Binder mutations against mitochondrial elongation factor Ts

The target is mitochondrial elongation factor Ts from Hemiselmis, possibly a single domain of it.

Target sequence: MHTGMGEGLGKVGVLVGLESETKDTDGLAQLGYSLAMHVAAAKPLYCNVADIPQEDEDREKNVFVQQAQESGKSKEIAEKMTAGRIKKWHEDVVLHEQVYLIGGDGKAKVAKVLEEASASLGSKVTLTGFARIKCGETNDEPKKED

Starting 66-residue minibinder: GIIIEREEEEIIDEDGNIIIIVTTRIRKEDSPNRQVLLQSIYLYEPRKPMEKIERRFIRRILRRLQ

A model of the two together, with the target as the first chain:
């Protein structure tokens, strides 16, 4: 398998920030590690929906509106299509809205995982921010594993 | 005061890549249970950019805790 798998991980750095009053400091660190792995794989752009700059949201909405208009649908249907596509876009790029990729049931969003972790760690756990960078060697070479 | 504890661990994955795991715990002495944890995972190559990002997060956290 040559796509996406592994070729980005050697050049990727991630950081997540968690805040909690839990005394289970090892459990908090394990959660942080798992969330960092999720960020590496899921490539979120924003932490929360509220963090999306208006210009970014407008740009995406305009693309969806144009696509809907080109489909020939009525204005009402096009608006519903656009709303649905915006929601799916949020689930793709907003960390708290993403389906959690690490050790979950494949359905829980990161926000839900944090709620469950808060219960199991005995204190509220807040994910306060993240960073993801892809650096080091570039992907200017063809696939390395194909 | 504020206490910052940074631990770094290197591990080697199945493919021979060096993975660096950094755990940074930040807390106030007068609120010892409340902590901010930064968890970083990176392959060795992005160490300097990641350390720069870590410092930015720490500075922001310190301003918030003041």
């Amino acid at each position: 398998m040559h796509t996406g798998m592994g070729e980005g991980l050697g050049k990727v750095g991630v950081l997540v920030g968690l805040e909690s009053e839990t005394k289970d400091t090892d459990g908090l660190a394990q959660l942080g590690y798992s969330l960092a792995m999720h960020v590496a794989a899921a490539k979120p752009l924003y932490c929360n929906v509220a963090d999306i700059p208006q210009e970014d949201e407008d740009r995406e909405k305009n693309v969806f509106v144009q696509q809907a208009q080109e489909s020939g649908k009525s204005k009402e249907i096009a608006e519903k299509m656009t709303a649905g596509r915006i929601k799916k876009w949020h689930e793709d790029v907003v960390l708290h809205e993403q389906v959690y990729l690490i050790g979950g049931d494949g359905k829980a969003k990161v926000a839900k995982v944090l709620e469950e972790a808060s219960a199991s760690l005995g204190s509220k756990v807040t994910l306060t921010g993240f960073a993801r960078i892809k650096c080091g060697e570039t992907n200017d070479e063809p696939k390395k594993e194909d | 005061g504020i206490i910052i504890e940074r631990e770094e661990e290197e591990i080697i994955d199945e493919d021979g890549n060096i993975i660096i795991i950094v755990t940074t715990r930040i807390r106030k002495e007068d609120s010892p249970n409340r902590q901010v944890l930064l968890q970083s995972i990176y392959l060795y190559e992005p160490r300097k950019p990641m350390e720069k990002i870590e410092r930015r997060f720490i500075r922001r956290i310190l301003r918030r805790l003041q």

Nothing here has been measured: every structure and every effect on binding comes from a model.

The first mutant is F57V, in the binder's helix, where the phenylalanine lies across target L15, G129, F130 and A131. The mutation is predicted to compromise affinity. V57 has no lasting contact with the target, and small gains by binder P46 and M50 do not compensate. Valine is probably too short to reach this patch, and the starting design remains the incumbent, the best so far.

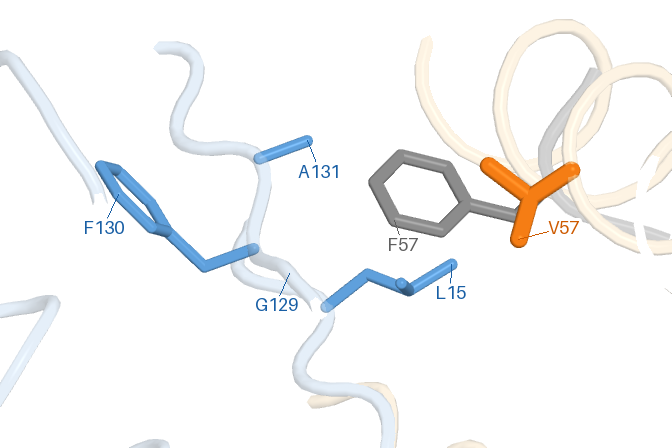
F57V beside target L15, G129, F130 and A131, with the old side chain gray, the new one orange and target residues blue. Dashes in these pictures mark polar contacts in a single prediction; the discussion ignores those that don't recur across predictions.

L38M changes a residue in the binder's third strand that only grazes target L15, V16 and G17. This variant should bind far less tightly than the incumbent. M38 rests on target L15, while binder F57 gains target G17 but loses F130 and A131. The leucine may matter mainly for holding the helix in position against the strand.

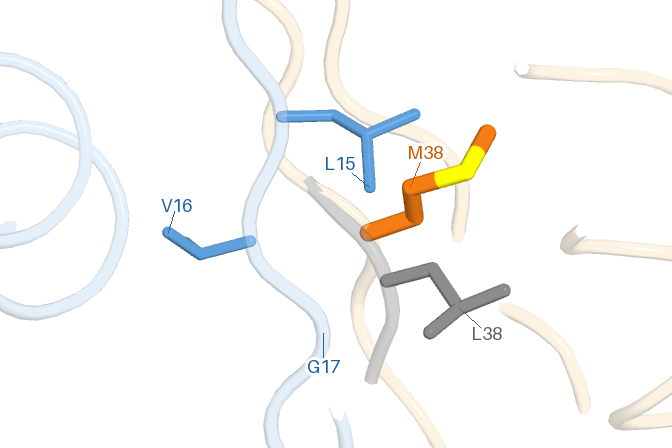
L38M with target L15, V16 and G17.

M50Y replaces a helix methionine that sits against target G13, V14 and I133. Introducing it lowers the predicted affinity. Y50 merely brushes target I133, suggesting that a rigid ring cannot follow this surface as a flexible methionine does.

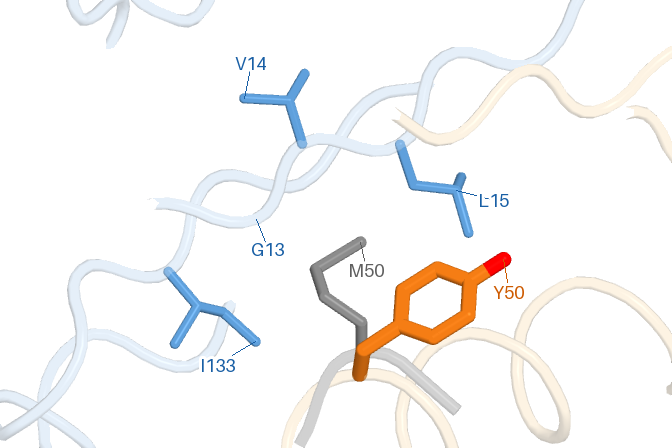
M50Y with target G13, V14, L15 and I133.

F57T returns to the ring covering target L15 and G129 to A131. With this mutation, the complex is expected to form less readily. T57 keeps only a faint contact with target L15. Like valine, threonine is short and branched, and it probably leaves the patch uncovered.

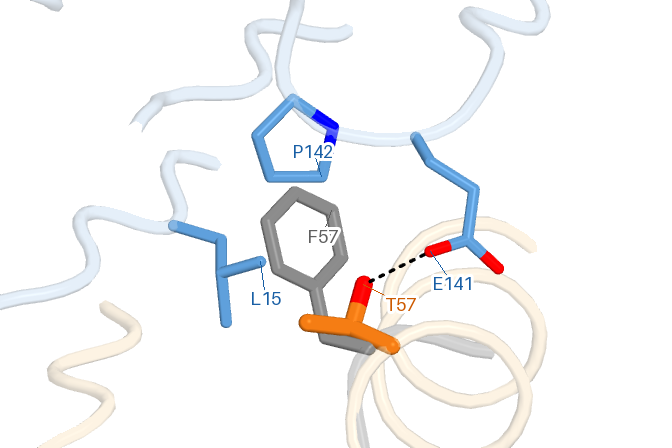
F57T with target L15, E141 and P142, the old binder laid onto the new pose.

Next comes Q39K/P46V/E54D/F57Y. Binder Q39 pairs its backbone with target V16 and lies on G32 and Y33, while loop residue P46 skims target V12, G13, I133 and C135. Binder E54 and F57 share target L15. Predicted binding suffers badly. K39 keeps the glutamine's contacts, but the pose shifts, D54 and Y57 leave target L15, and binder P49 and M50 lose contacts too. The helix seems to have been unseated, though no single mutation can be blamed.

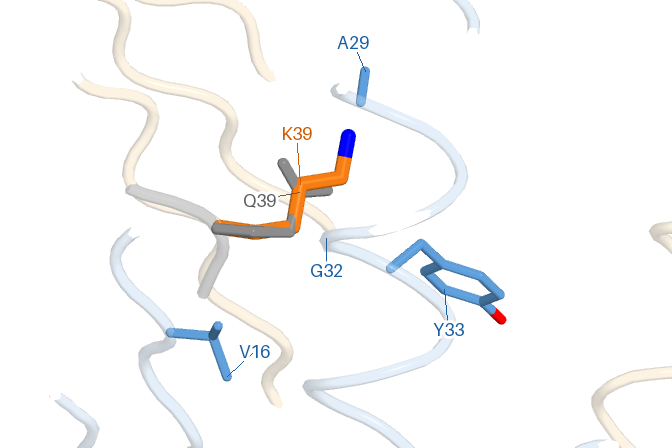
Q39K with target V16, A29, G32 and Y33.

R34D reverses the charge of a binder loop residue that forms a salt bridge with target E19 and leans on E21. As a variant of the incumbent, it is predicted to be about equally effective, and it is not kept. D34 still touches target E21, now with like charges on E19 and E21 close by. Solvent may screen these charges enough that neither attraction nor repulsion counts for much.

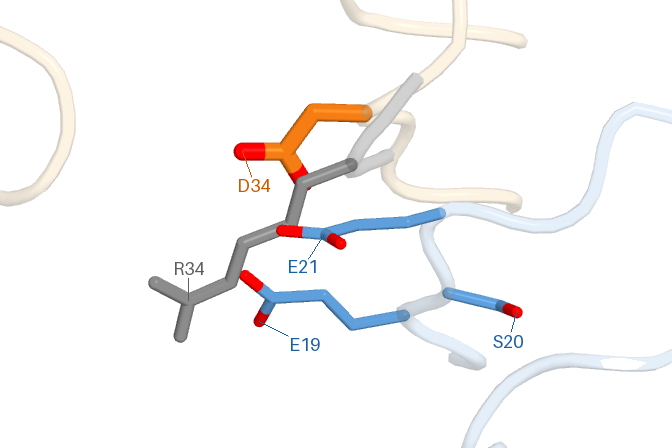
R34D with target E19, S20 and E21.

Q35N/L37R/P49M/F57N alters both strand and helix. Binder Q35 and L37 pair with the backbone of target S20 and L18, and both touch L28. Binder P49 meets target I133, and F57 covers its usual patch. Together, the mutations severely compromise predicted affinity. The model finds no reliable placement for the binder. Putting polar groups at the hydrophobic positions 37 and 57 is a plausible cause, but neither change is isolated.

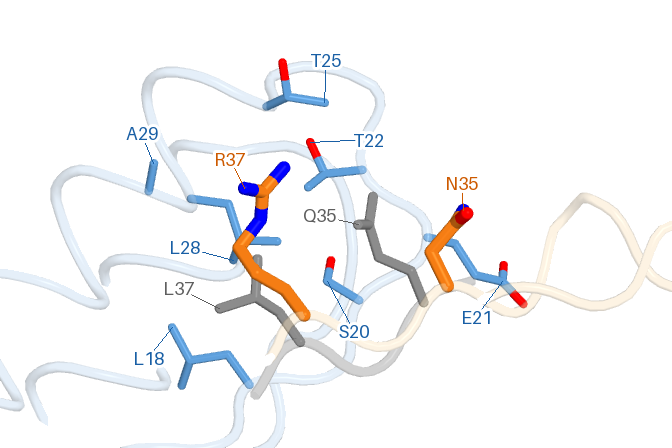
L37R and Q35N with target L18, S20, E21, T22, T25, L28 and A29.

L43W enlarges a residue at the end of the third strand that only skirts target L9 to V12. The variant should bind about as well as the incumbent, which stays. W43 adds a backbone hydrogen bond to target V12 and lies against target V12, V14, M37 and A40. The contacts do not explain why so much added surface brings no gain.

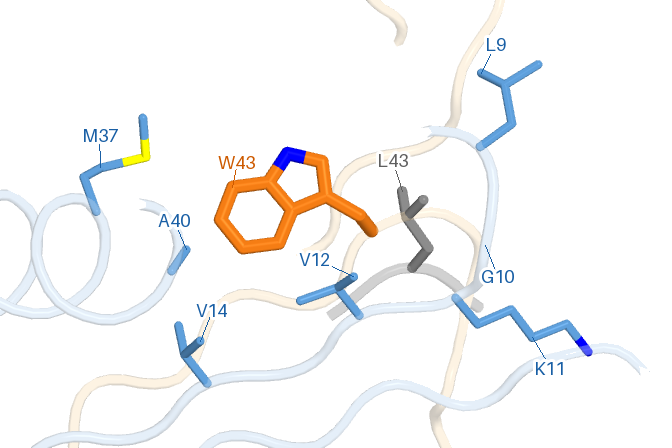
L43W with target L9, G10, K11, V12, V14, M37 and A40.

In I41V/E45I/E54R/R64K, binder I41 starts out paired with target V14 and nestled against Y33, A36 and M37. Binder E45 grazes target G10 and K11, E54 touches L15, and R64 forms a salt bridge with E19. Introducing the set decreases the computed affinity. V41 keeps the backbone pairing but loses target M37, R54 stays on L15, and neither I45 nor K64 holds a contact. Binder P49 also leaves target I133, so several small losses may be adding up.

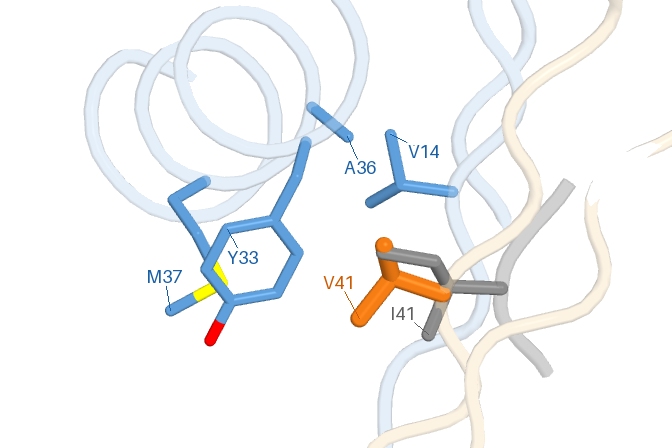
I41V with target V14, Y33, A36 and M37.

L38R puts a charge on the strand position that lightly touches target L15, V16 and G17. The complex is predicted to form far less readily. No trustworthy pose emerges. With methionine also costly here, the leucine looks important for the binder's own packing, which its sparse target contacts would not reveal.

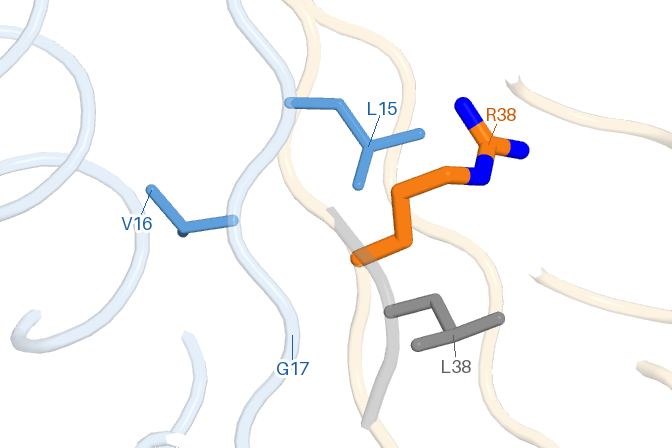
L38R with target L15, V16 and G17.

Q39M changes the strand glutamine that pairs with target V16 and lies over G32 and Y33. Predicted binding improves, and this mutant becomes the incumbent. M39 keeps those contacts and also reaches target A29. An alanine, a glycine and an aromatic ring make a largely nonpolar stretch of target helix, which probably suits a thioether better than an amide that must shed water.

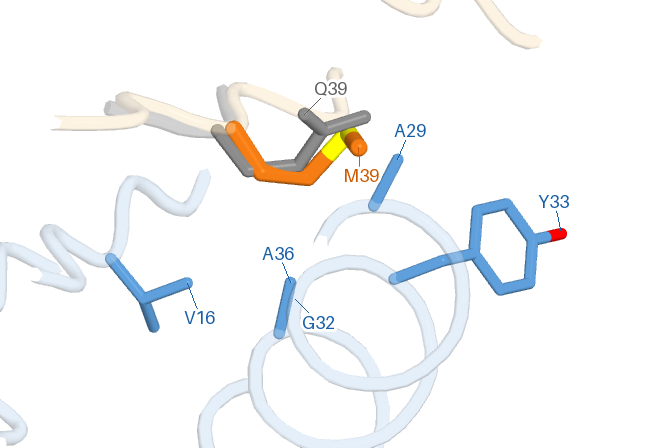
Q39M with target V16, A29, G32, Y33 and A36.

L37E/L43I/E45R/F57V is built on that design. Binder L37 pairs with target L18 and touches L28 and A29, L43 grazes V12, E45 has no regular partner, and F57 spans L15 and G129 to A131. The mutant is predicted to be a much weaker binder. Its pose cannot be assigned with confidence. F57V was already harmful alone, and a carboxylate against target L28 and A29 probably adds to the damage.

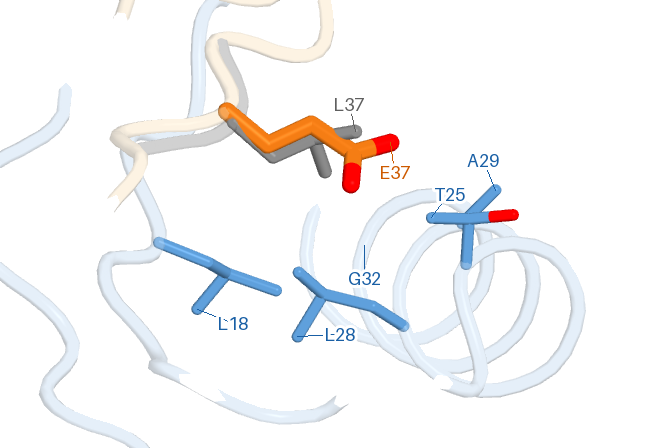
L37E with target L18, T25, L28, A29 and G32.

L43R replaces the leucine at the strand's end, which has just a light contact with target V12. The mutation boosts predicted affinity and joins Q39M in the incumbent. R43 lies against target G10. That modest contact does not account for the gain, especially as tryptophan touched more of the target to no benefit.

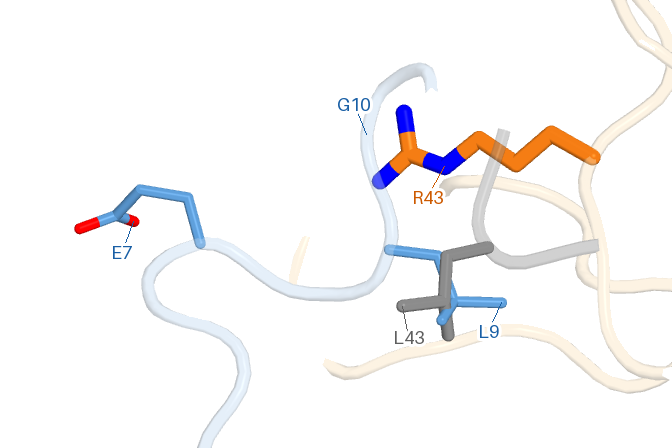
L43R with target E7, L9 and G10, the old binder laid onto the new pose.

S40H/R56V/R60I/R64D removes three arginines from the helix and enlarges a strand serine. Binder S40 skims target V14 and L15, R56 skims E141, R60 has no settled partner, and R64 bridges to E19. The variant should bind far less tightly than the incumbent. The model cannot place it reliably. Lost positive charge near acidic target residues, or crowding at position 40, could be responsible.

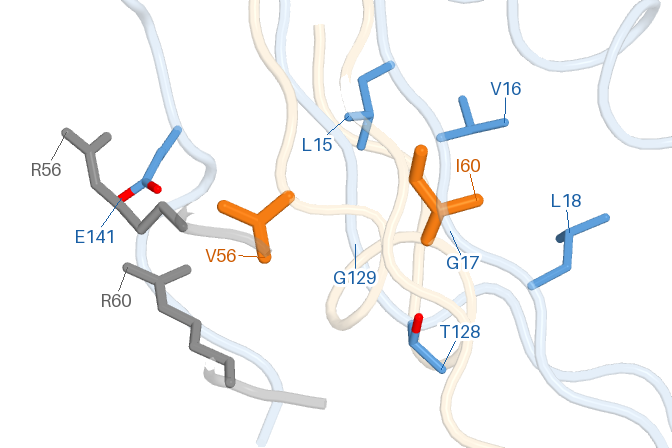
R56V and R60I with target L15, V16, G17, L18, T128, G129 and E141, the variant laid onto the earlier design's pose.

L37I swaps in an isomer where the binder's leucine pairs with target L18 and rests on L18 and L28. Introducing it leaves predicted affinity essentially unchanged, so leucine stays. I37 keeps the backbone pairing and target L28 but gives up the side-chain contact with L18. Hydrophobic character here seems to matter more than exact branching.

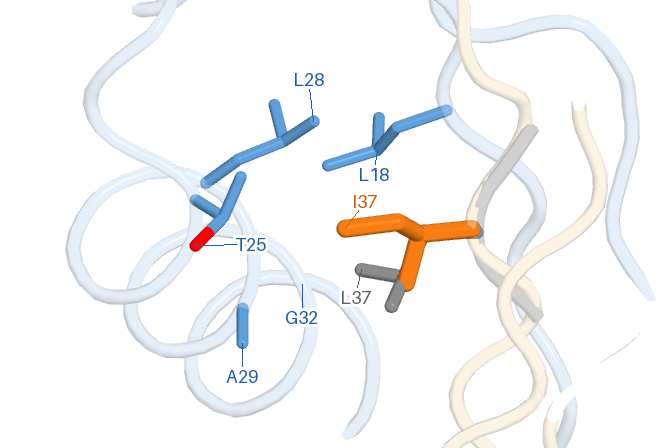
L37I with target L18, T25, L28, A29 and G32.

E14D/Q35M/V36I/S40H combines one loop change with three in the third strand. Binder E14 has no stable target contact, Q35 pairs with target S20 and touches L28, V36 rests on E19, and S40 skims V14 and L15. The complex is expected to form much less readily. M35 keeps its pairing but loses target L28, I36 stays on E19, and H40 presses on L15. Binder R25 loses its hydrogen bond to target T25, and F57 loses A131. S40H appears in both this and an earlier poor mutant, making it a suspect, though it is never tested alone.

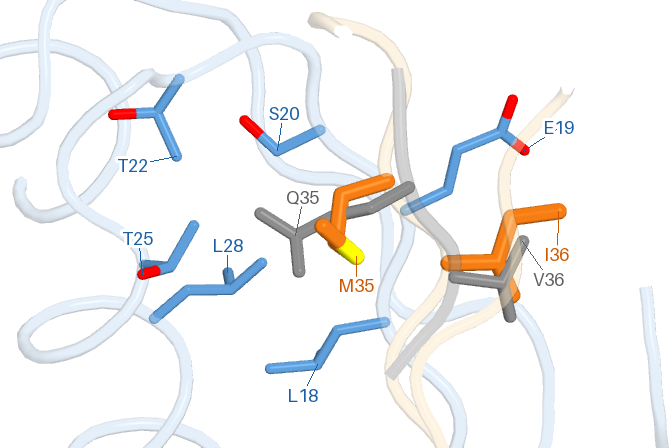
Q35M and V36I with target L18, E19, S20, T22, T25 and L28.

R34D/S40A/R43P/P46L changes the third strand and the loops on either side. Binder R34 bridges to target E19, R43 touches G10, S40 grazes V14 and L15, and P46 grazes K11, V12, G13 and I133. Binding improves in the model, and all four mutations pass into the incumbent. L46 settles against target V12, I133 and C135, A40 against L15, and P43 against K11. D34 again sits near target E19 and E21, and binder I41 loses target M37. Better nonpolar packing is a likely explanation. R34D was neutral alone, and the credit cannot be divided among the others.

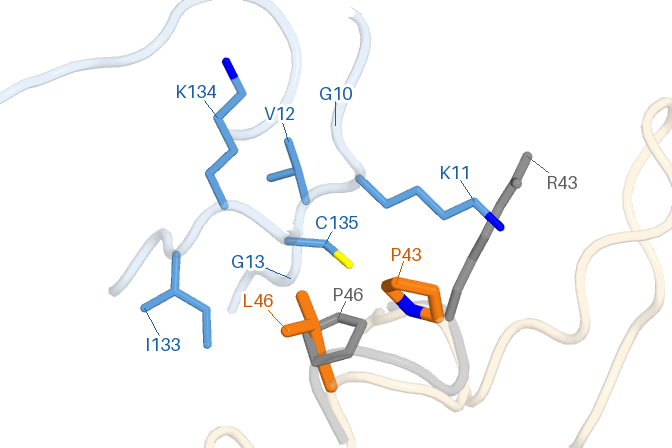
P46L and R43P with target G10, K11, V12, G13, I133, K134 and C135.

A40K lengthens the new binder alanine that touches target L15. The mutant is predicted to be about as effective a binder as the incumbent, and alanine is retained. K40 still contacts target L15, while binder L37 loses its packing on L18. Lysine's slender chain may lie along L15 with its charge in solvent, so this position need not be small.

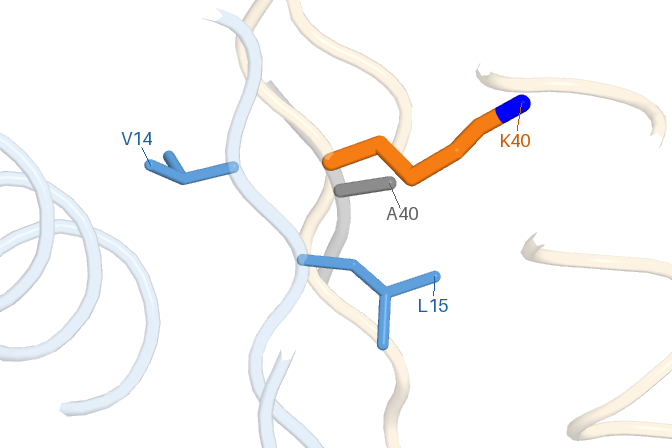
A40K with target V14 and L15.

In I21M/A40Y/E45A/R64M, binder I21, on the second strand, starts with a slight contact to target Y33. Binder A40 touches target L15, E45 touches C135, and R64 bridges to E19. The mutations sharply compromise predicted affinity. M21 rests on target Y33 and Y40 on L15, but A45 and M64 lose their partners, and binder L37 no longer packs on target L18. A ring at position 40 and loss of R64 both recur in poor mutants, and their effects cannot be separated here.

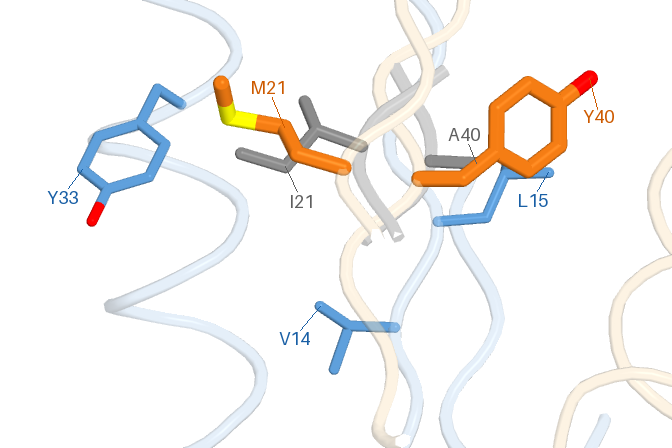
A40Y and I21M with target V14, L15 and Y33.

The best design overall carries R34D/Q39M/S40A/L43P/P46L relative to the start. It is predicted to bind far better than the starting design, with a confidently modelled interface.

Final sequence: GIIIEREEEEIIDEDGNIIIIVTTRIRKEDSPNDQVLLMAIYPYELRKPMEKIERRFIRRILRRLQ

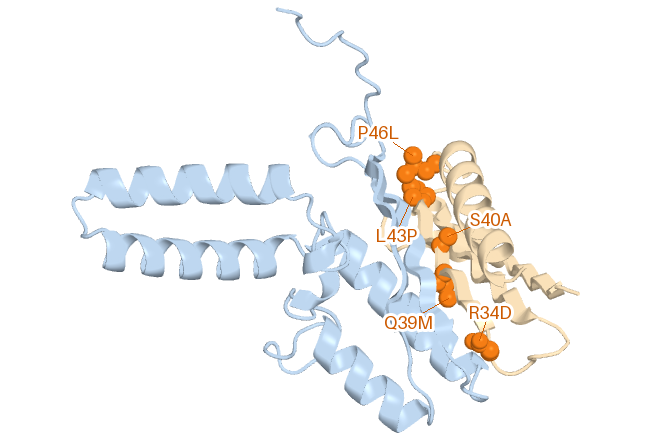
The final complex, with the target pale blue, the binder pale orange and side chains that differ from the start as orange spheres.

The predictions favor a binder that extends the target's sheet, with binder positions 35, 37, 39 and 41 pairing with the backbone of target S20, L18, V16 and V14. Their side chains cover the neighbouring target helix from L28 to A36. Leucine or isoleucine suits position 37, and methionine is preferred to glutamine at 39. Q35 and I41 are worth keeping, although they were changed only in combinations.

The binder's helix and the loop before it cover a second, largely nonpolar surface. Here the model favors phenylalanine at 57 over target L15 and G129 to A131, and methionine at 50 over G13, V14 and I133. Binder P49 and I53 also meet target I133, and L46 extends the cover to V12 and C135, though its benefit is not isolated. Leucine should stay at 38 despite its slight contact with the target.

The predictions argue against short side chains at 57, tyrosine at 50, and methionine or arginine at 38. Evidence from combined mutations alone also cautions against charge at 37, rings at 40 and removal of the salt bridge between binder R64 and target E19. There is more freedom at 34, which takes either charge, at 40, which takes alanine or lysine, and at 43, where extra contact does not by itself improve predicted binding.